Engineer: Our target is a response regulator from Alphaproteobacteria, or possibly one domain of it. An antibody Fv is modelled against a site formed mainly by a helix near the C-terminus and the neighbouring loops.

Target: MTDVLSGRRILVVEDESLVAMLLETVLGDMGCDVVGPVSNIGDGLSAVAGEAALDAALLDVNVAGQEVFPIAEALQARGVPFVFSTGYGESGLPEHWRGHPTVQKPFTDTAIRDALMVAMDIRTA

Starting Fv: VH: QVQLVQSGAEVKKPGASVKVSCKAFGYTSTIDLIHWVRQAPGQGLEWVGWIALEQGWRRYAQKFQGRVTMTRDTSISTAYMELSRLRSDDTAVYYCAREAGDGYTNAFAYWGQGTMVTVSS VL: DIQMTQSPSSVSASVGDRVTIACQASQSISSYLNWYQQRPGKAPQLLIYKASSLQSGVPSRFSGSGSGTDFTLTINSLQPEDFATYYCQQDKSNTRTFGGGTKLEIK

This is the structural model for those sequences.
Amino acid sequence: MTDVLSGRRILVVEDESLVAMLLETVLGDMGCDVVGPVSNIGDGLSAVAGEAALDAALLDVNVAGQEVFPIAEALQARGVPFVFSTGYGESGLPEHWRGHPTVQKPFTDTAIRDALMVAMDIRTA
Amino acid sequence: QVQLVQSGAEVKKPGASVKVSCKAFGYTSTIDLIHWVRQAPGQGLEWVGWIALEQGWRRYAQKFQGRVTMTRDTSISTAYMELSRLRSDDTAVYYCAREAGDGYTNAFAYWGQGTMVTVSS
Amino acid sequence: DIQMTQSPSSVSASVGDRVTIACQASQSISSYLNWYQQRPGKAPQLLIYKASSLQSGVPSRFSGSGSGTDFTLTINSLQPEDFATYYCQQDKSNTRTFGGGTKLEIK
């Protein structure tokens, strides 16, 4: 059975190597192609500007001591959907990002899939 | 059986807030978006926004940013829409609507009965 | 937001007539277009989803067609219960927009 996210190119912005490996495994099992993972804001911005085909992104809210929101703004400007990853739920987001699809650490496969599907506006039959 | 039941009619003065509830029965999906749609007297349908009942994710139409807040209480399967700083042109029937319960479409397969909100001085 | 334009805004017809209602999107929405019927004093009801798929329980005299930006709802052999207002709605994006509606009145 083919996963609904199979073949999608997903940018991952995450500075913790074990979390990045977990995300690669989970997204890979769904048939996704992981772009990155990138571990800092500068590399993330370069990926958003330089990648010709991004279907979505998964953004850790705090990356190497910096907030991810410049990358979120760049993705929004390009029309690429995204999901936040956080340890604190939506209370760790600025007001204008609250309610945006998020996954709370520790992750489940189902939580990641559901958040990406809503962000990308995908439904299964 | 999927069913949406809304709270009763409200009469408010300009500048007040209103909070309308929508209780969902027959919930069967981990993704369940409750949409809010309003209809002013004699006018068409206007989408206000959605909230994911389980996750609390939400998105509002640009027109309502800053005035609408959508919340939910998962323990009673209820979504809420609160509209603040009411003015006379907010007078409308407010509907909640649910996407299809089987998950194949984003269309609004189920609708609440509507809640009349009247804003008058 | 994707804007939806419906035409005509109203139409008068007789029982037994065929009526066609048009809906145009401001950009391509592929086939992510739904049609709703609203009788006076009632909540809207889903008629057609994905441009051409009939919702369960909807009579076969209703049909939808189109893709991209141009869509039509056709009602064959109008019945008395079909006199209502019809709305198109796009769901390509997480934001939704409705057309302005088409009121179908008895002639």

Analyst: Every structure and binding effect we discuss is computed rather than measured. Numbering is sequential along each chain. Antibody residues are marked VH or VL, and the rest are the target's. The template is the best design so far.

Engineer: VH Arg58 forms a salt bridge with Glu90 and lies against Gly99, their backbones hydrogen-bonded. True or false: with VH Arg58Asn, the Fv no longer binds as well as the template.

Analyst: True, it is predicted to bind far less well. No reliable pose emerges, but a short, neutral asparagine presumably cannot replace the salt bridge.

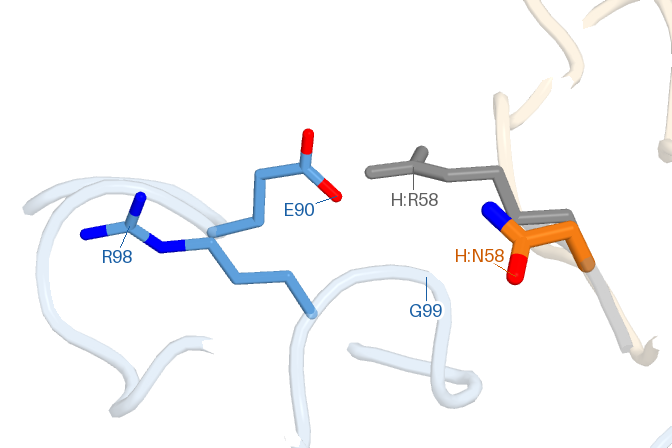
VH Arg58Asn overlaid on the template's pose, with the old side chain gray, the new one orange, and target Glu90, Arg98 and Gly99 blue. The close-ups each come from a single predicted structure, whose polar contacts are dashed; some don't hold up in repeat predictions, and the text doesn't count them.

Engineer: VL Tyr32, in CDR-L1, has no consistent target contact. Would the VL Tyr32Arg design bind better or worse than the template?

Analyst: Far better, by prediction, and it becomes the template. The arginine forms a salt bridge with Asp121. Matching that negative charge seems to outweigh losing the hydrogen bonds from VH Tyr104 to Thr124 and VH Asn106 to Arg123.

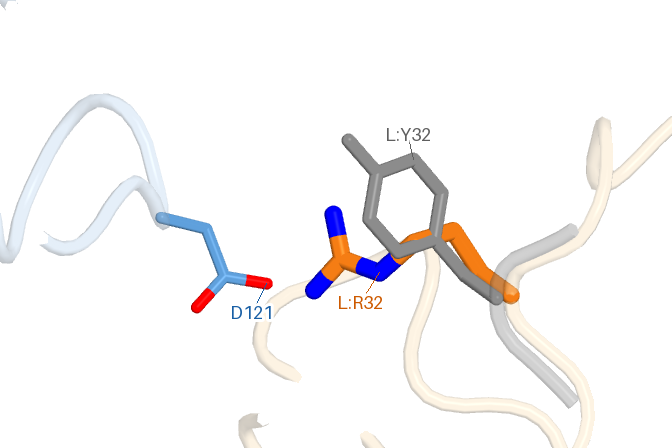
VL Tyr32Arg with target Asp121.

Engineer: VH Leu33 grazes Arg123, and VH Trp50 rests on Val118. Does VH Leu33Thr/Trp50Glu undermine what the template does well?

Analyst: Yes, predicted binding suffers greatly, with no dependable pose. Placing a charge against hydrophobic Val118 may be costly, though either mutation could contribute.

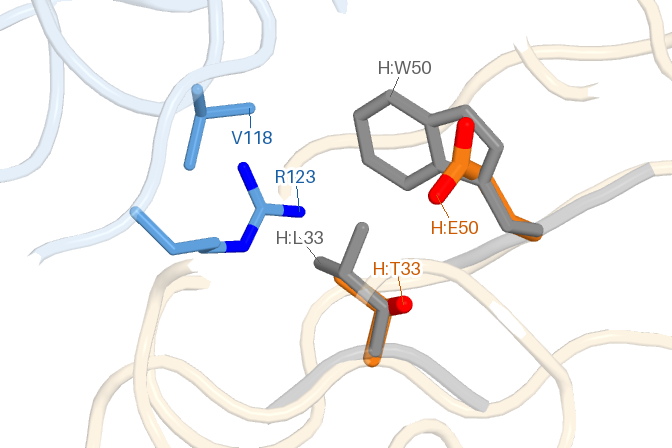
VH Leu33Thr/Trp50Glu overlaid on the template's pose, with target Val118 and Arg123.

Engineer: Say whether VH Trp50Leu, changing only that Val118 partner, hurts or helps.

Analyst: It hurts predicted binding badly, and the placement is again uncertain. Leucine is hydrophobic too, so the broad ring probably matters.

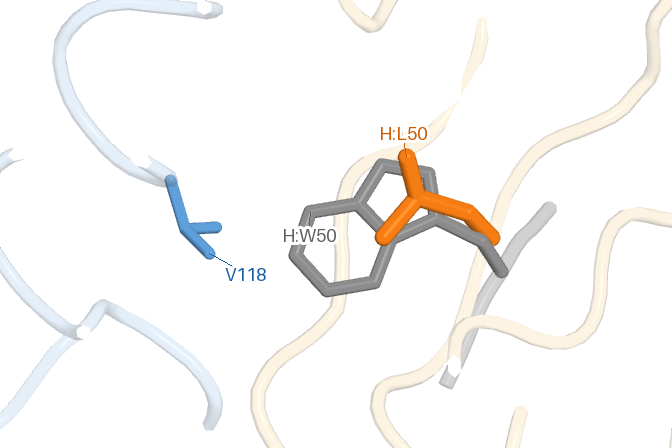
VH Trp50Leu with target Val118.

Engineer: VL Ser93 just brushes Asp121. True or false: with VL Ser93Thr, binding falls short of the template's.

Analyst: False, it is expected to bind about as well, and the template stays. Threonine makes the same marginal contact, so its extra methyl apparently adds little.

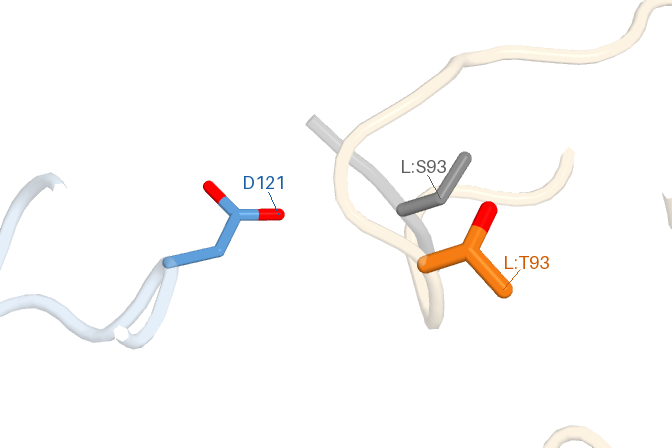
VL Ser93Thr with target Asp121.

Engineer: VH Ile31 sits against the helix at Asp114, Met117 and Val118. Would VH Ile31Arg bind better or worse?

Analyst: Far worse in the prediction. Arginine gains a salt bridge with Asp114 but leaves Met117 and Val118. Among other shifts, VH Trp57 loses its hydrogen bond to the Thr102 backbone. Hydrophobic packing seems worth more here than a charge pair.

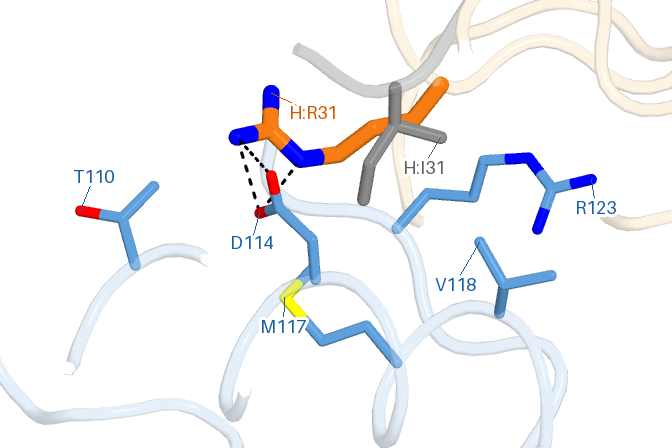
VH Ile31Arg with target Asp114, Met117 and Val118.

Engineer: Next door in CDR-H1, VH Thr30 hydrogen-bonds to Asp114. Does VH Thr30Lys undermine the template's binding?

Analyst: Yes, computed binding is weaker. Lysine lies against Asp114 and forms a salt bridge, yet the bond from VH Trp57 to Thr102 again disappears. A long side chain may disturb the fit.

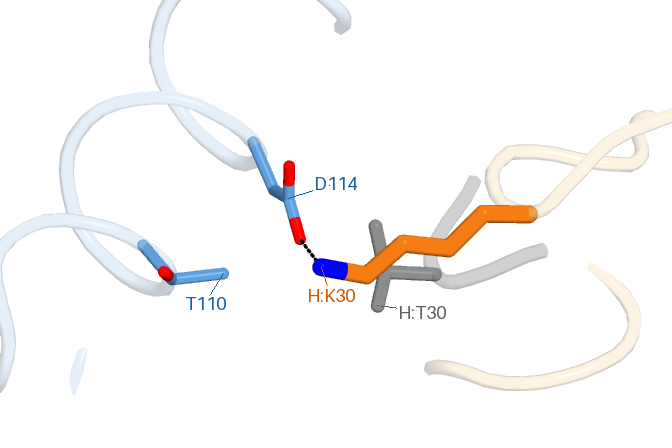
VH Thr30Lys with target Thr110 and Asp114.

Engineer: VH Glu99, in CDR-H3, makes a salt bridge with Arg123. Say whether VH Glu99Pro hurts or helps.

Analyst: It hurts severely in the modelling, which yields no convincing pose. Proline removes the charge and constrains the backbone, and either could be responsible.

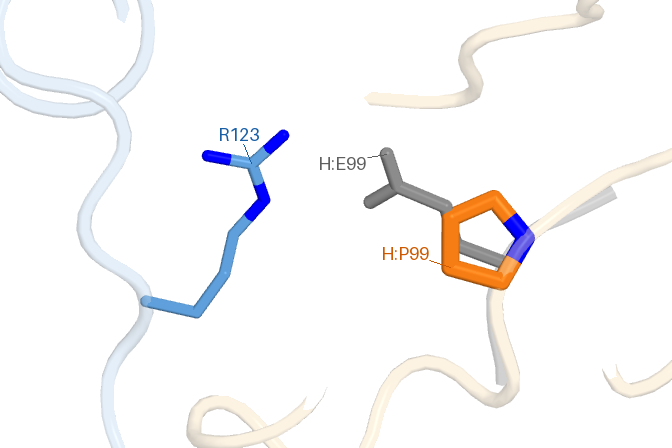
VH Glu99Pro overlaid on the template's pose, with target Arg123.

Engineer: VH Gly103 skims Arg123, Thr124 and Ala125. VL Asn94 hydrogen-bonds to the Val118 backbone and leans on Asp121. True or false: VH Gly103Thr/VL Asn94Leu binds less well than the template.

Analyst: False, predicted binding is about equal, so neither is kept. The threonine only brushes Ala125, and the leucine still meets Asp121 but loses the hydrogen bond. That bond may be dispensable, or offset by new packing of VH Tyr104 against Thr124.

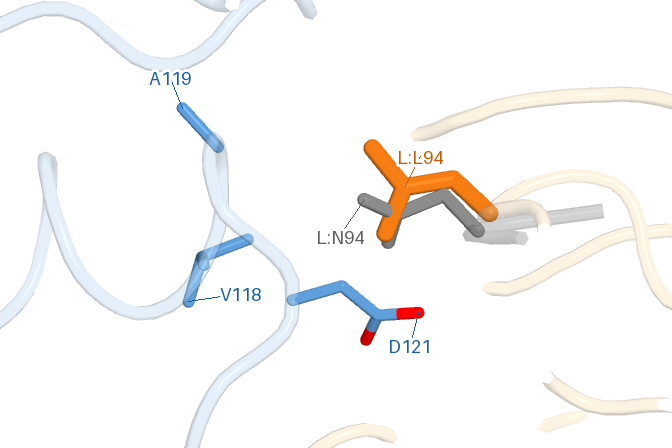
VL Asn94Leu with target Val118, Ala119 and Asp121.

Engineer: VH Tyr104 rests on Ala125, and VL Asn94 still engages Val118 and Asp121. Would VH Tyr104Gly/VL Asn94Val bind better or worse?

Analyst: Better, as modelled, and both join the template. The glycine makes a backbone-to-backbone hydrogen bond with Thr124, while the valine keeps only the Asp121 packing. Flexibility may help CDR-H3 meet the target's tail, but neither mutation can be credited alone.

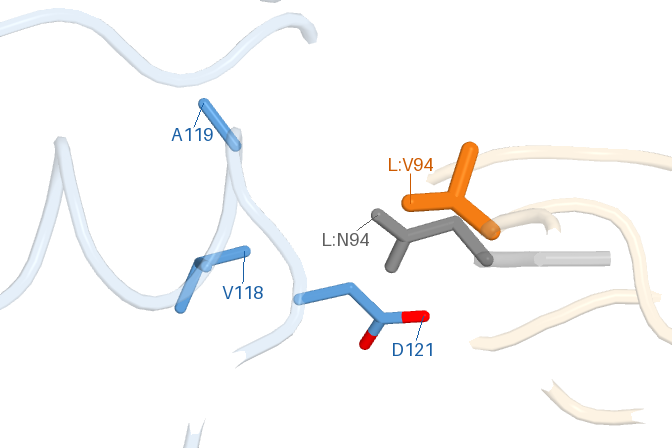
VL Asn94Val with target Val118, Ala119 and Asp121.

Engineer: VH Trp57 spans His100, Pro101, Asp114, Ala115 and Val118 and bonds to the Thr102 backbone. VH Gly104 holds Thr124. Does VH Trp57His/Gly104Trp undermine the template?

Analyst: Yes, predicted binding drops sharply, without a trustworthy pose. Histidine may be too small for that surface, or tryptophan may crowd the tail. The effects cannot be separated.

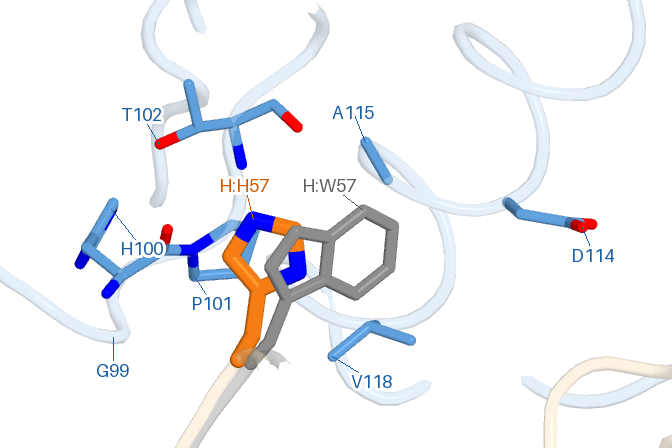
VH Trp57His overlaid on the template's pose, with target His100, Pro101, Thr102, Asp114, Ala115 and Val118.

Engineer: VL Arg32 now has both a salt bridge to Asp121 and a hydrogen bond to its backbone. Say whether VL Arg32Lys hurts or helps.

Analyst: It helps predicted binding and is carried forward. Lysine hardly reaches Asp121, so the contacts do not explain the gain. Both basic residues outdo tyrosine, suggesting that nearby positive charge matters more than a particular bridge.

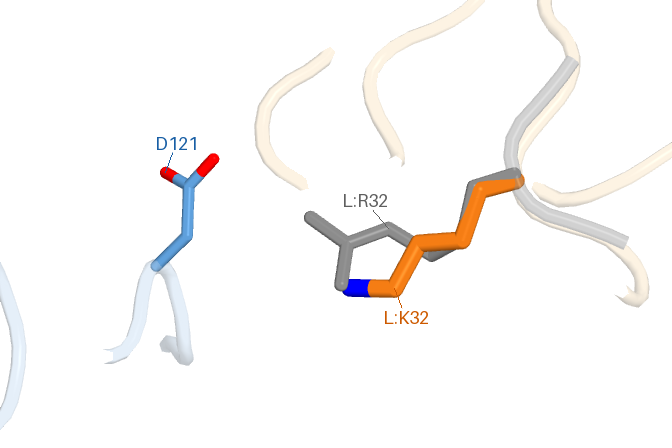
VL Arg32Lys with target Asp121.

Engineer: VH Thr105 lightly touches Arg123. VL Arg96 forms a salt bridge with Asp121, close to the likewise positive Arg123. True or false: VH Thr105Glu/VL Arg96His no longer matches the template.

Analyst: True, it is predicted to bind much less well, and its pose is unresolved. Losing the Asp121 bridge is a plausible cause, although the glutamate could also interfere.

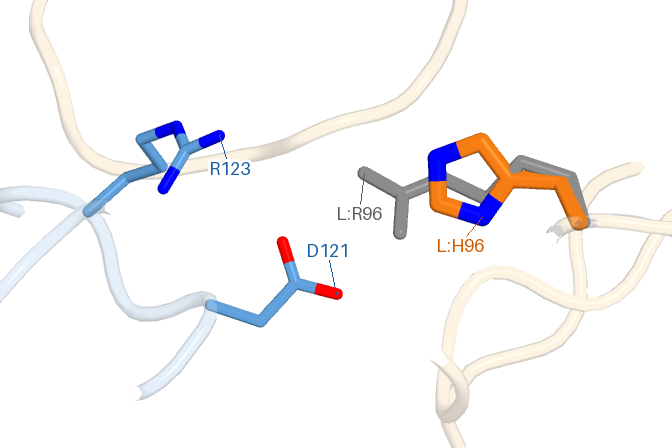
VL Arg96His overlaid on the template's pose, with target Asp121 and Arg123.

Engineer: VL Val94 lies against Asp121. Would VL Val94Tyr bind better or worse?

Analyst: Far worse, by computation. Tyrosine contacts Val118 and Arg123 instead, and its bulk probably shifts how the Fv sits.

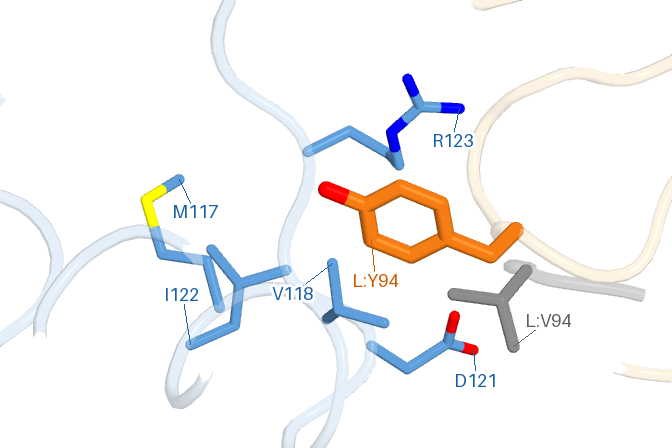
VL Val94Tyr, with the template overlaid on the new pose, beside target Val118, Asp121 and Arg123.

Engineer: VH Leu33 grazes Val118 and Arg123, while VH Arg58 holds Glu90 and Gly99. Does VH Leu33Ile/Arg58Gly undermine the template?

Analyst: Yes, expected binding is far weaker, with no clear pose. Losing the arginine is the likelier cause, given VH Arg58Asn, but the isoleucine may contribute.

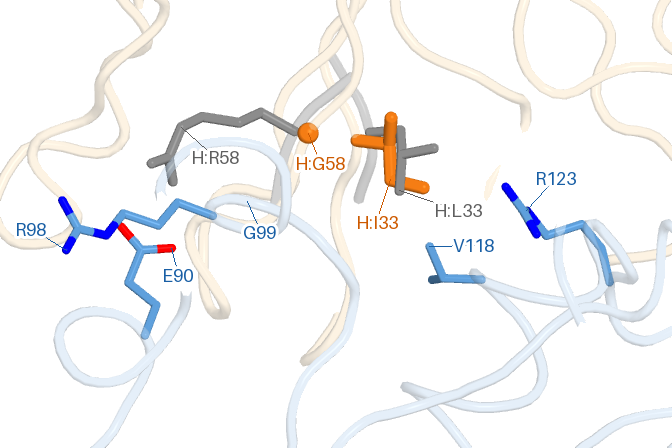
VH Leu33Ile/Arg58Gly overlaid on the template's pose, with target Glu90, Gly99, Val118 and Arg123.

Engineer: Which design ranks best overall?

Analyst: The one carrying VH Tyr104Gly/VL Tyr32Lys/VL Asn94Val. It is predicted to bind far better than the start, with a confidently modelled interface.

Its sequence: VH: QVQLVQSGAEVKKPGASVKVSCKAFGYTSTIDLIHWVRQAPGQGLEWVGWIALEQGWRRYAQKFQGRVTMTRDTSISTAYMELSRLRSDDTAVYYCAREAGDGGTNAFAYWGQGTMVTVSS VL: DIQMTQSPSSVSASVGDRVTIACQASQSISSKLNWYQQRPGKAPQLLIYKASSLQSGVPSRFSGSGSGTDFTLTINSLQPEDFATYYCQQDKSVTRTFGGGTKLEIK

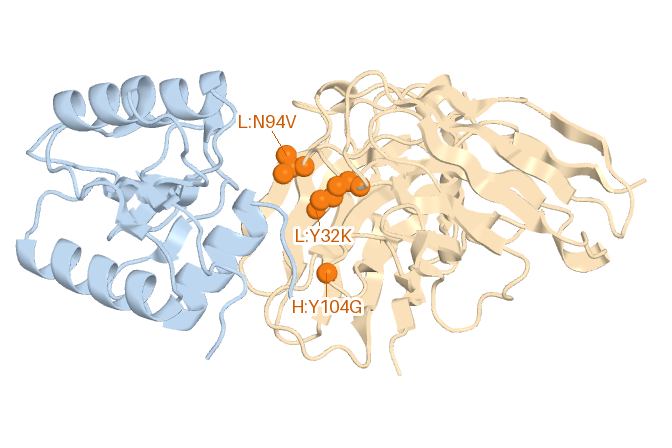
The final complex, with the target pale blue, the Fv pale orange and side chains that differ from the start as orange spheres.

Engineer: What does this target want from a binder?

Analyst: The predictions favor hydrophobic cover around Val118 from VH Ile31 and the large rings of VH Trp50 and VH Trp57, with small, polar VH Thr30 bonding to Asp114. Around that core they favor complementary charges: VH Arg58 for Glu90, VH Glu99 for Arg123, and VL Arg96 for Asp121, with VL Lys32 nearby. Flexible VH Gly104 and compact VL Val94 are favored as a pair.

They argue against shrinking the tryptophans, removing those three salt bridges, or putting a bulky ring at VL position 94. They also disfavor long basic side chains at VH positions 30 and 31, even though these pair with Asp114.